# Fitting an antibody to STARD5, mutation by mutation

How do you grip a surface where oily patches sit among charged and polar groups? Covering the oily parts releases water, but any polar group buried along the way needs a new partner. That was the problem at this site on bovine StAR-related lipid transfer protein 5 (STARD5), formed by its N-terminal helix and nearby strand and loop residues.

The target sequence: MDLATAAQVSEAVAEKMLQYRRDKSGWKICREGNGVSVSWRPSVEFPGNLYKGEGIVNGTPEQVWDCVKPLAGTLRAQWDENVNSFEIIESLTDTLLFSRTTTPSAVMKLISPRDFVDLILVRTYEDGTISSNAANVEHPSCPPNPAYVRGFNHPCGCFCEPLPGEPNKTSLVTFFQTDLSGYLPQSVVDSFFPRSMAGFYANLEKAVKKFFG

The starting antibody Fv: VH: QVQLQESGPGLVRPSQTLSLTCTVSGYSISSGYSWSWVRQPPGRGLEWIGYIYYSGSTTYNPSLKSRVTMLRDTSKNQFSLRLSSVTAADTAVYYCARLEVTFRGTVYFDYWGQGSLVTVSS VL: DIQMTQSPSSLSASVGDRVTITCRASQDISSYLNWYQQKPGKAPKLLIYAASSLQSGVPSRFSGSGSGTDFTFTISSLQPEDIATYYCQQSYSTPYTFGQGTKVEIK

Predicted structure:
Amino acid sequence: MDLATAAQVSEAVAEKMLQYRRDKSGWKICREGNGVSVSWRPSVEFPGNLYKGEGIVNGTPEQVWDCVKPLAGTLRAQWDENVNSFEIIESLTDTLLFSRTTTPSAVMKLISPRDFVDLILVRTYEDGTISSNAANVEHPSCPPNPAYVRGFNHPCGCFCEPLPGEPNKTSLVTFFQTDLSGYLPQSVVDSFFPRSMAGFYANLEKAVKKFFG
Amino acid sequence: QVQLQESGPGLVRPSQTLSLTCTVSGYSISSGYSWSWVRQPPGRGLEWIGYIYYSGSTTYNPSLKSRVTMLRDTSKNQFSLRLSSVTAADTAVYYCARLEVTFRGTVYFDYWGQGSLVTVSS
Amino acid sequence: DIQMTQSPSSLSASVGDRVTITCRASQDISSYLNWYQQKPGKAPKLLIYAASSLQSGVPSRFSGSGSGTDFTFTISSLQPEDIATYYCQQSYSTPYTFGQGTKVEIK
């Protein structure tokens, strides 16, 4: 996929992410505590849910971004229990790339390891916000691998936002709508994502302290 | 309902500039999509010329890039094609078309104009 | 540039027949391939996108399959209104390129 085609596809994903960020209606809280909120609504992209995580992280926007960015030099795979590996397959620009992510087994091995192939765009905004914007694509270098169940990310990512007057705190808003594929009981899927998102924020807080504190 | 309509001269002399306009109704060309030109020589296949993105950036077929300019007039909801230094090989039906982009990386032409035959002849 | 080669260039079949058209890409394009129908004097119309996805409003007798370099377009039961030229088009990389077309006629 050339730069021109990938730029159009990734801009469509980023515009959808902005729509999710701006839409304040239709969200149902499913988990709340320790300064973190997880909400959901039905996805329009597939028969599953769109999840939103919201939380304040104790760290500068730059520190938090270094822990979560889907770019070269990320710390993400060192601390995120749901990321076994993050591999950059092809970079078109410093902020537009193809990646392959693998996940460990989860829920006492009820969810076997998955791999995901995504097109990723990173945007910056005038207020200092940085967003990651990802969605599933195919790449000839990453055909389906029998060692993994190929998952499917519908538009997902995060907004890493400065808080005015609070340079050592960051607002992190996350969106996930992931088709894990394969045969899984719906109750397992519905409990997994909210728990994993809450755990993500807890582990991120620890990671920021570990790497920068 | 989205509609596209080509307009412009049907006859152009060799070495001159071919100039066509596409008028779009039912959707603002600055609000989304890519707006494309595709041509078809008589009795032959289709050749993509280029597009202008809704934000204004352009991408052209490398085989034509040195001769092609695409512009838009958002106040008239129109986009245009200029092809310089034409020869008989540029004789074709010229279509304007809307290029849809999906989140899944699929790109296709969903709405087309009726086409305009441009003949390059002395 | 990615070259798209269609086969056959033309065919004749009877109403009700199964019709198959193939398209080969000069490199791996994953599933980023579209199929269009063009009737005489008319603009092309999208039928299939992403190799196998049926466009809204397109009859279910049309289908597509394949990935990588080899793709197939099928009309399960040819109808009189299906007389047209059919084109594949890759959307993997610019310049977007079309096959040379397959003209379908009724015997």
């Amino acid at each position: 996929m050339d730069l021109a085609t990938a730029a159009q596809v990734s801009e469509a994903v980023a515009e959808k992410m902005l729509q999710y960020r701006r839409d304040k209606s239709g969200w149902k809280i499913c988990r709340e505590g320790n300064g973190v909120s997880v909400s959901w609504r039905p996805s329009v992209e597939f028969p599953g849910n769109l999840y939103k995580g919201e939380g304040i992280v104790n760290g500068t926007p730059e520190q938090v971004w270094d822990c979560v960015k889907p770019l070269a030099g990320t710390l993400r795979a060192q601390w995120d229990e749901n990321v076994n590996s993050f591999e950059i397959i092809e970079s078109l620009t410093d902020t537009l790339l193809f990646s392959r992510t693998t996940t460990p087994s989860a829920v006492m091995k009820l969810i076997s390891p998955r791999d995901f192939v995504d097109l990723i765009l990173v945007r910056t905004y005038e207020d200092g916000t940085i967003s990651s914007n990802a969605a599933n694509v195919e790449h000839p270098s990453c055909p389906p691998n029998p060692a993994y169940v190929r998952g499917f990310n519908h538009p997902c990512g995060c907004f890493c936002e400065p808080l005015p007057g609070e340079p050592n705190k960051t607002s992190l808003v996350t969106f996930f709508q992931t088709d894990l594929s394969g045969y899984l009981p719906q109750s397992v899927v519905d409990s997994f994502f909210p728990r994993s998102m809450a755990g993500f924020y807890a582990n991120l807080e620890k990671a920021v302290k570990k790497f920068f504190g | 309902q989205v509609q596209l309509q080509e307009s412009g001269p049907g006859l152009v002399r060799p070495s001159q500039t071919l100039s066509l306009t596409c008028t779009v109704s039912g959707y603002s060309i600055s609000s989304g999509y890519s707006w494309s030109w595709v041509r078809q020589p008589p009795g032959r296949g289709l050749e993509w010329i280029g597009y202008i993105y809704y934000s204004g950036s352009t991408t052209y077929n490398p085989s034509l890039k040195s001769r092609v300019t695409m512009l838009r007039d958002t106040s008239k909801n129109q986009f245009s094609l200029r092809l310089s230094s034409v020869t008989a090989a540029d004789t074709a039906v010229y279509y304007c078309a809307r290029l849809e982009v999906t989140f899944r990386g699929t790109v296709y032409f969903d709405y087309w104009g009726q086409g305009s035959l441009v003949t390059v002849s002395s | 540039d990615i070259q798209m080669t269609q086969s056959p260039s033309s065919l004749s079949a009877s109403v009700g027949d199964r019709v198959t058209i193939t398209c080969r890409a000069s490199q791996d394009i994953s599933s980023y391939l579209n199929w269009y129908q063009q009737k005489p004097g008319k603009a092309p119309k999208l039928l299939i996108y992403a190799a196998s996805s049926l466009q809204s409003g397109v009859p279910s007798r049309f289908s597509g399959s394949g990935s990588g370099t080899d793709f197939t377009f099928t009309i399960s039961s040819l109808q009189p209104e299906d007389i047209a030229t059919y084109y594949c088009q890759q959307s993997y990389s610019t310049p977007y390129t079309f096959g040379q077309g397959t003209k379908v006629e009724i015997k």

All structures and binding outcomes here were computed, and none was tested in the lab. H: and L: mark the antibody's heavy and light chains, and residues without a prefix belong to the target. Numbering runs sequentially along each chain.

In the starting model, the heavy chain gathered around Gln8 on the helix, while its CDR-H3 loop reached toward Phe152 and Pro155. The light chain covered Met1, Asp2, Thr5, Glu138 and Pro140. In each round, a script applied mutations to the best design so far, the current lead.

## Round 1: L:alanine 50 to arginine

With L:alanine 50 changed to arginine, the antibody was predicted to rank above the starting design. The small alanine in CDR-L2 had made no lasting contact, whereas arginine reached Glu138 and formed a salt bridge. Pairing that acidic side chain with a positive charge probably explained the gain, and the variant became the current lead.

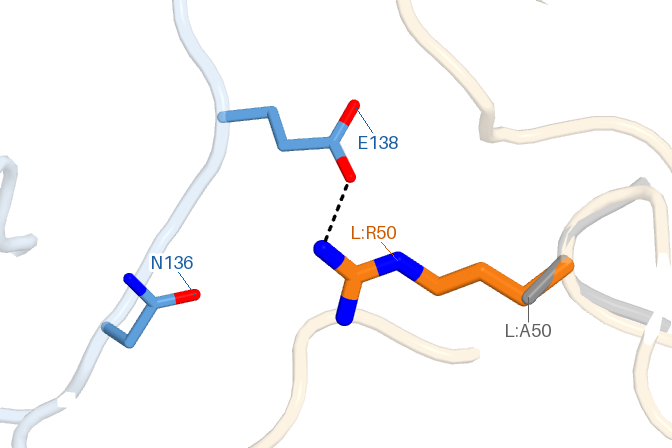
L:alanine 50 to arginine beside Asn136 and Glu138, with the old side chain in gray, the new one in orange and target residues in blue. Each close-up shows one of several predicted models, with close polar atoms joined by dashes; some don't hold up in repeat predictions, and the text doesn't count them.

## Round 2: L:tyrosine 32 to leucine

After L:tyrosine 32 became leucine, predicted affinity was far lower. The CDR-L1 tyrosine had rested against Met1 and Glu138 and hydrogen-bonded to the Glu138 backbone. Leucine, with neither ring nor hydroxyl, only grazed Met1. Contacts also shifted in CDR-H3, but losing tyrosine's double role seemed the likeliest cause. The mutation was dropped.

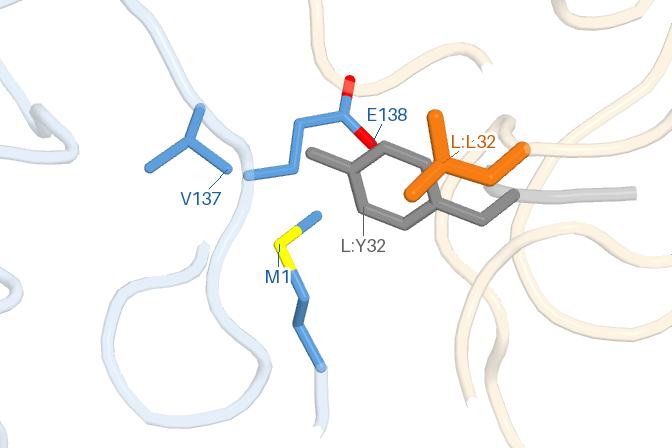
L:tyrosine 32 to leucine, with Met1, Val137 and Glu138.

## Round 3: H:phenylalanine 103 to leucine and L:arginine 50 to tyrosine

The variant combining H:phenylalanine 103 to leucine with L:arginine 50 to tyrosine had an estimated affinity close to the current lead's. In CDR-H3, leucine kept the packing against Ala12, Val13, Lys16 and Pro155, although both this position and H:Arg104 lost their hold on Glu45. L:Tyr50 merely brushed Glu138 where arginine had formed a salt bridge. A tie like this could conceal opposing effects, and neither mutation was kept.

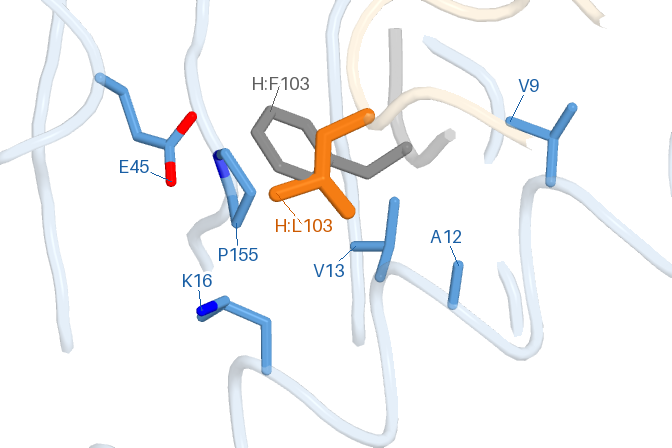
H:phenylalanine 103 to leucine among Ala12, Val13, Lys16, Glu45 and Pro155.

## Round 4: H:valine 101 to isoleucine

The H:valine 101 to isoleucine variant underperformed the current lead in modeled binding. Both side chains lay against Gln8 and Val9, so the contacts did not explain the loss. This CDR-H3 position may have had little room for an extra carbon. Valine stayed.

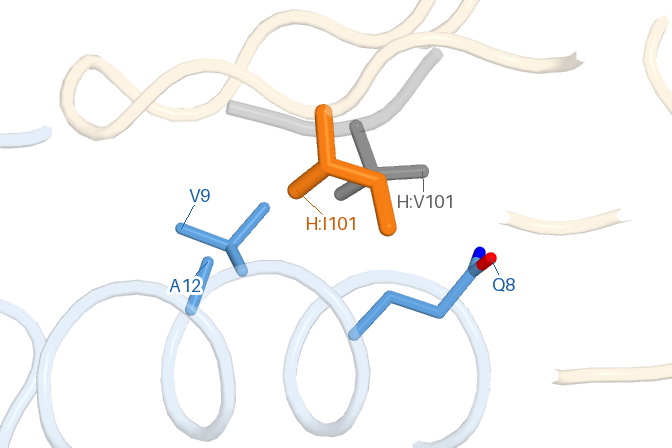
H:valine 101 to isoleucine beside Gln8, Val9 and Ala12.

## Round 5: H:phenylalanine 103 to tyrosine

With H:phenylalanine 103 changed to tyrosine, the antibody was expected to rank alongside the current lead. Tyrosine added hydrogen bonds to Glu45 and His154 and packing against Ala135 and His154, but gave up Ala12 and Lys16. The new interactions apparently only repaid what was lost on the helix, and the lead was unchanged.

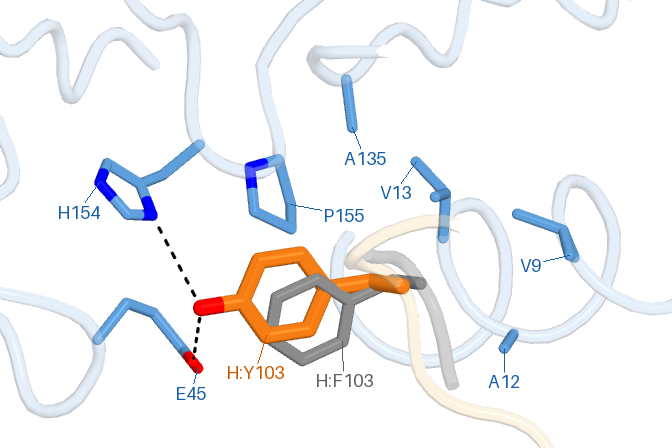
H:phenylalanine 103 to tyrosine, with Ala12, Val13, Glu45, Ala135, His154 and Pro155.

## Round 6: H:phenylalanine 103 to leucine

After H:phenylalanine 103 alone became leucine, computed affinity was higher. Leucine again retained Ala12, Val13, Lys16 and Pro155 while letting go of Glu45. Elsewhere, L:Tyr96 gained a hydrogen bond to Gln8, and H:Arg104 lost its salt bridge to Glu45. A smaller hydrophobic side chain may have settled more comfortably against the helix.

This became the current lead. It differed from the round 3 variant only in having L:Arg50, which suggested that tyrosine there had canceled leucine's benefit.

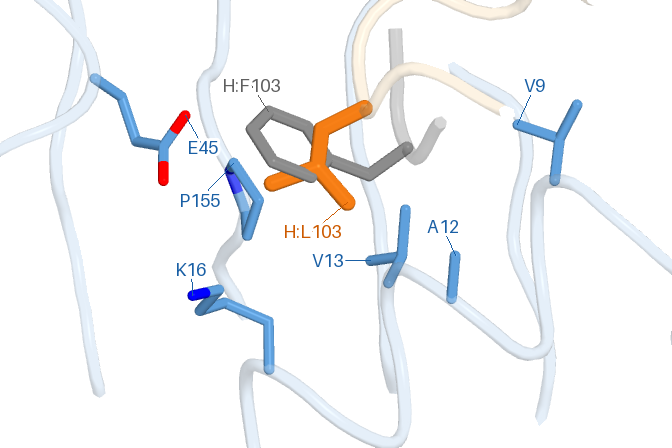
H:phenylalanine 103 to leucine beside Val9, Ala12, Val13, Lys16, Glu45 and Pro155.

## Round 7: H:arginine 104 to tyrosine and H:threonine 106 to valine

The variant carrying H:arginine 104 to tyrosine and H:threonine 106 to valine had a higher estimated affinity than the current lead. Arginine had been leaning only on Phe152. Tyrosine spread across Ala135, Asn136, Phe152, His154 and Pro155 and hydrogen-bonded to His154. Neither H:Thr106 nor H:Val106 engaged the target consistently, so the ring was the more plausible contributor, though it was not tested alone. Both CDR-H3 mutations were carried forward.

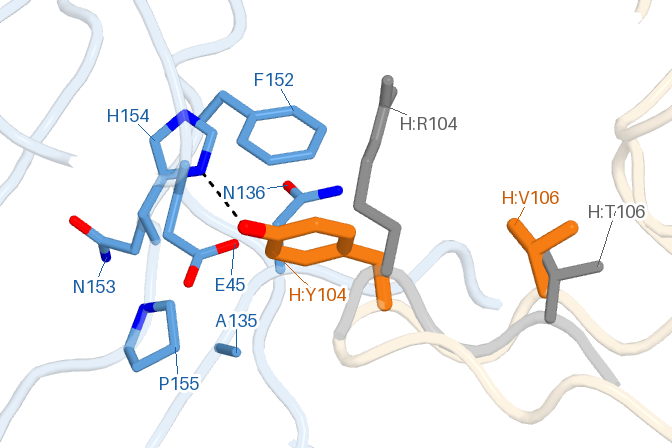
H:arginine 104 to tyrosine and H:threonine 106 to valine, with Ala135, Asn136, Phe152, His154 and Pro155.

## Round 8: H:glutamate 100 to tyrosine and H:valine 106 to threonine

The variant with H:glutamate 100 to tyrosine and H:valine 106 to threonine outperformed the current lead in predicted binding. Neither CDR-H3 position had a stable contact with the target before or after, leaving the gain unexplained. Both mutations were kept, restoring the original H:Thr106.

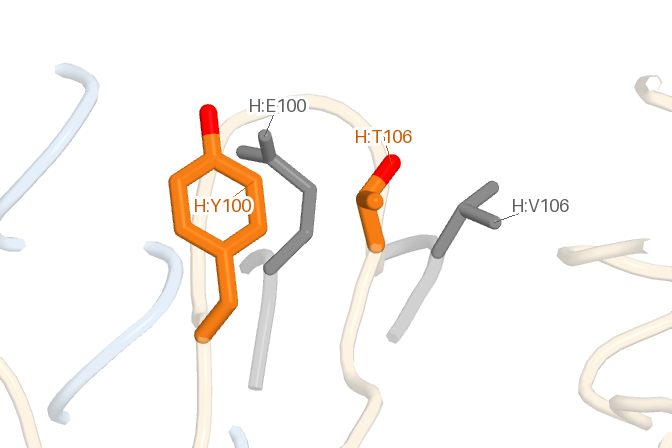
H:glutamate 100 to tyrosine and H:valine 106 to threonine, with no target residue near enough to draw.

## Round 9: H:glycine 105 to isoleucine and L:serine 93 to histidine

With H:glycine 105 changed to isoleucine and L:serine 93 to histidine, the antibody was predicted to rank far below the current lead. Glycine had only skimmed Met1, Val9 and Val137. Isoleucine pressed against these and against Leu119, Ala135 and Asn136, while neighboring H:Tyr104 lost its packing with Ala135 and Asn136 and its hydrogen bond to His154. In CDR-L3, histidine touched Asp2 as serine had.

The added bulk may have displaced the tyrosine, although the histidine could not be cleared of blame. Both mutations were discarded.

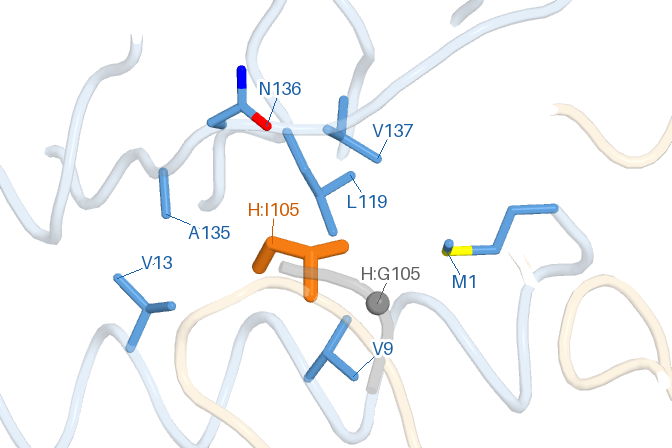
H:glycine 105 to isoleucine among Met1, Val9, Leu119, Ala135, Asn136 and Val137.

## Round 10: H:tyrosine 53 to arginine and H:tyrosine 104 to valine

After H:tyrosine 53 became arginine and H:tyrosine 104 became valine, modeled affinity was lower. In CDR-H2, arginine replaced packing against Gln8 and a hydrogen bond to Glu11 with a salt bridge to Glu11. Valine kept only Phe152 from the broad patch under H:Tyr104. The new charge pairing, along with a regained bridge from L:Arg50 to Glu138, apparently could not make up for removing the rings. The lead kept both tyrosines.

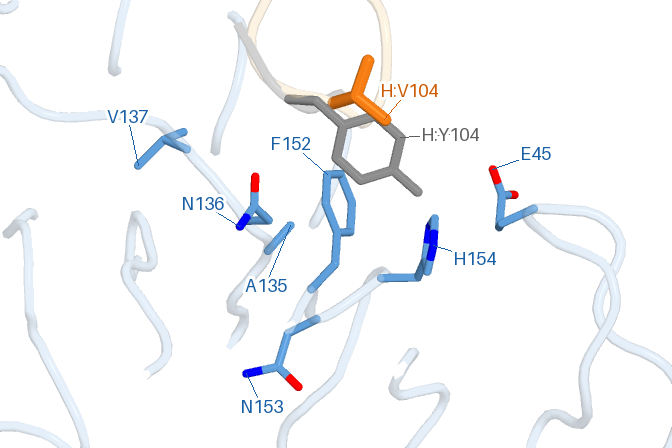
H:tyrosine 104 to valine, with Ala135, Asn136, Phe152 and His154.

## Round 11: H:tyrosine 54 to histidine and H:tyrosine 100 to glutamate

The variant combining H:tyrosine 54 to histidine with H:tyrosine 100 to glutamate had an estimated affinity slightly above the current lead's. The CDR-H2 tyrosine had hydrogen-bonded to Glu11, whereas histidine found no regular partner. The restored H:Glu100 stayed clear of the target, and H:Val101 lost touch with Val9. These contacts offered no reason for the small gain, but both mutations went forward.

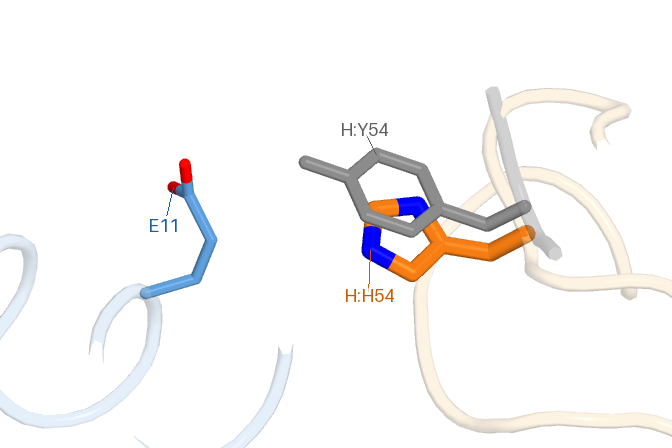
H:tyrosine 54 to histidine near Glu11.

## Round 12: H:histidine 54 to tyrosine and L:glutamine 55 to glutamate

The variant with H:histidine 54 to tyrosine and L:glutamine 55 to glutamate matched the current lead in computed binding. Neither the CDR-H2 nor the CDR-L2 position held the target before or after, and the returning tyrosine did not recover its bond to Glu11. That argued against a strong preference for H:His54. The lead stood.

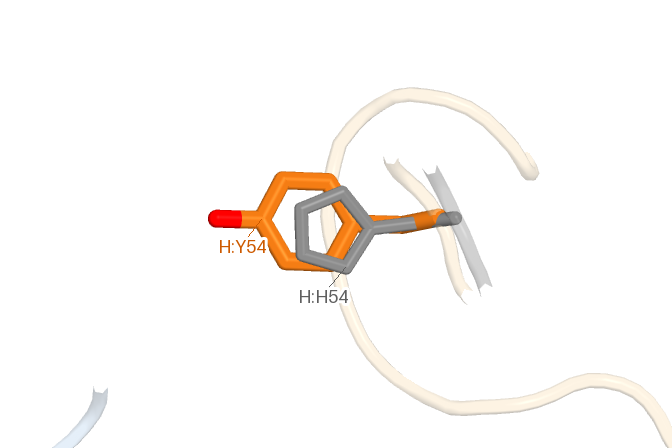
H:histidine 54 to tyrosine, with no target residue within drawing range.

## Round 13: H:serine 55 to arginine, H:glutamate 100 to glutamine and L:glutamine 55 to glutamate

With H:serine 55 changed to arginine, H:glutamate 100 to glutamine and L:glutamine 55 to glutamate, the antibody was expected to rank level with the current lead. Where the CDR-H2 serine had no steady partner, arginine formed salt bridges with Glu11 and Glu15, but also approached the positively charged Arg123. The other mutated positions remained off the interface. None of the changes was adopted.

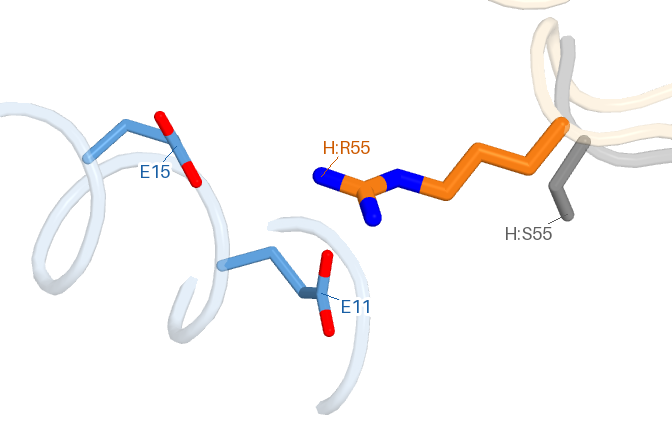
H:serine 55 to arginine beside Glu11 and Glu15.

## Round 14: H:serine 34 to tyrosine, L:tyrosine 32 to serine and L:serine 93 to histidine

After H:serine 34 became tyrosine, L:tyrosine 32 became serine and L:serine 93 became histidine, predicted affinity was far lower. In the lead, H:Ser34 of CDR-H1 had hydrogen-bonded to Gln8, L:Tyr32 had held Met1 and Glu138, and L:Ser93 had bonded to the Asp2 backbone. The variant could not be placed reliably on the target, so its contacts were unknown. Losing L:Tyr32 echoed round 2 and adding L:His93 echoed round 9, but no single cause could be assigned. The variant was dropped.

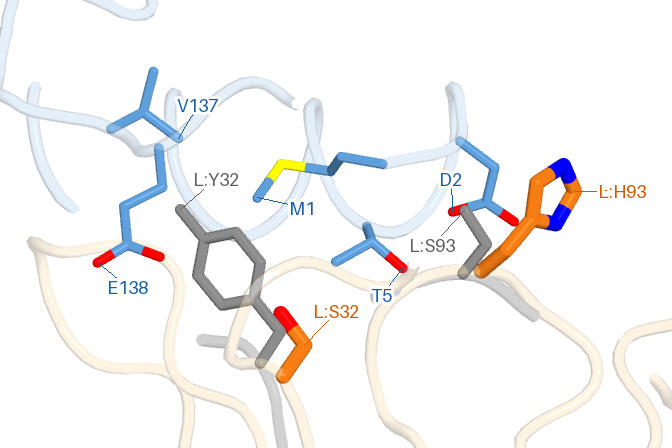
L:serine 93 to histidine and L:tyrosine 32 to serine, with Met1, Asp2, Thr5, Val137 and Glu138.

## Round 15: H:serine 55 to arginine and L:glutamine 55 to glutamate

The variant carrying H:serine 55 to arginine and L:glutamine 55 to glutamate had an estimated affinity close to the current lead's. Arginine again bridged to Glu11 and Glu15, now without the close approach to Arg123, while L:Glu55 stayed unengaged. Repulsion was therefore unlikely to explain both this tie and round 13's. Perhaps the salt bridges barely repaid the cost of stripping water from the charges. The lead was unchanged.

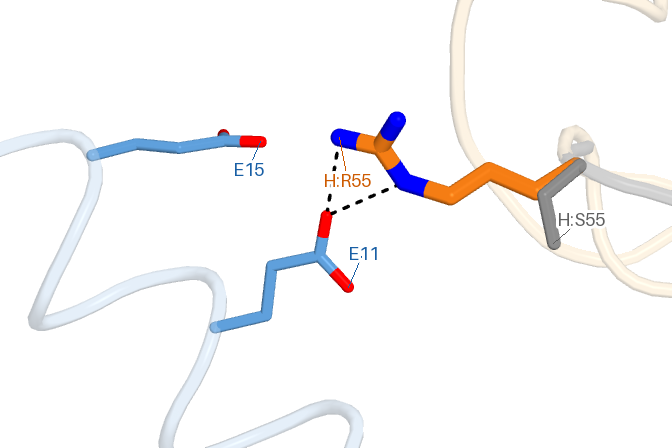
H:serine 55 to arginine, with Glu11 and Glu15.

## Round 16: H:tyrosine 53 to histidine

The H:tyrosine 53 to histidine variant fell short of the current lead in modeled binding. Both rings rested against Gln8. Some packing appeared elsewhere, while L:Ser93 lost its hydrogen bond to the Asp2 backbone. The contacts gave no clear explanation, though the larger ring may have covered Gln8 better, which would also fit round 10. Tyrosine stayed.

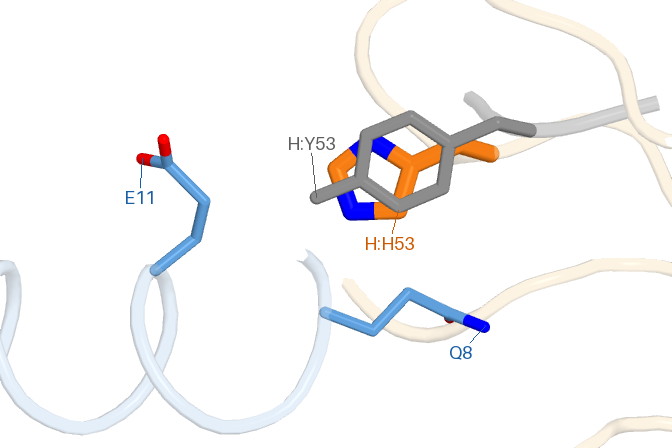
H:tyrosine 53 to histidine beside Gln8 and Glu11.

## The final design

The best design overall was the lead from round 11: VH: QVQLQESGPGLVRPSQTLSLTCTVSGYSISSGYSWSWVRQPPGRGLEWIGYIYHSGSTTYNPSLKSRVTMLRDTSKNQFSLRLSSVTAADTAVYYCARLEVTLYGTVYFDYWGQGSLVTVSS VL: DIQMTQSPSSLSASVGDRVTITCRASQDISSYLNWYQQKPGKAPKLLIYRASSLQSGVPSRFSGSGSGTDFTFTISSLQPEDIATYYCQQSYSTPYTFGQGTKVEIK

It was predicted to bind far better than the starting antibody, with a confidently modeled interface. Its net mutations were L:alanine 50 to arginine, H:tyrosine 54 to histidine, H:phenylalanine 103 to leucine and H:arginine 104 to tyrosine.

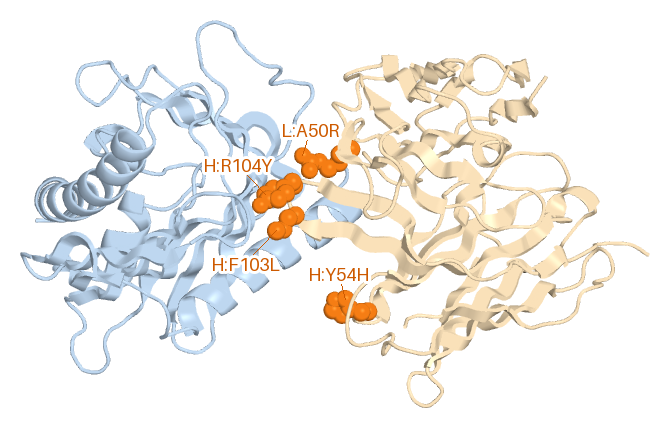
The final complex, with the target in pale blue, the antibody in pale orange and side chains that differ from the start as orange spheres.

## What STARD5 wanted from a binder

In CDR-H3, the predictions favored side chains sized to the surface: compact H:Val101 against Gln8, aliphatic H:Leu103 against Ala12, Val13, Lys16 and Pro155, and a hydrogen-bonding aromatic, H:Tyr104, around His154. They also favored leaving H:Gly105 small, although the evidence for these last two residues came from paired mutations.

Elsewhere, they favored H:Tyr53 over Gln8 and especially L:Tyr32 against Met1 and Glu138. Positively charged L:Arg50 was preferred near Glu138, even though its salt bridge came and went and was absent from the final model. Hydrogen bonds completed the interface, from H:Ser34 and H:Tyr51 to Gln8, and from L:Tyr92, L:Ser93, L:Thr94 and L:Tyr96 to the target's N-terminal residues.

The predictions argued against shrinking L:Tyr32, H:Tyr53 or H:Tyr104, and against adding bulk at H:Val101 or H:Gly105. Variants with new salt bridges to Glu11 or Glu15 brought no predicted gain. On this surface, good fit appeared to matter more than simply adding contacts.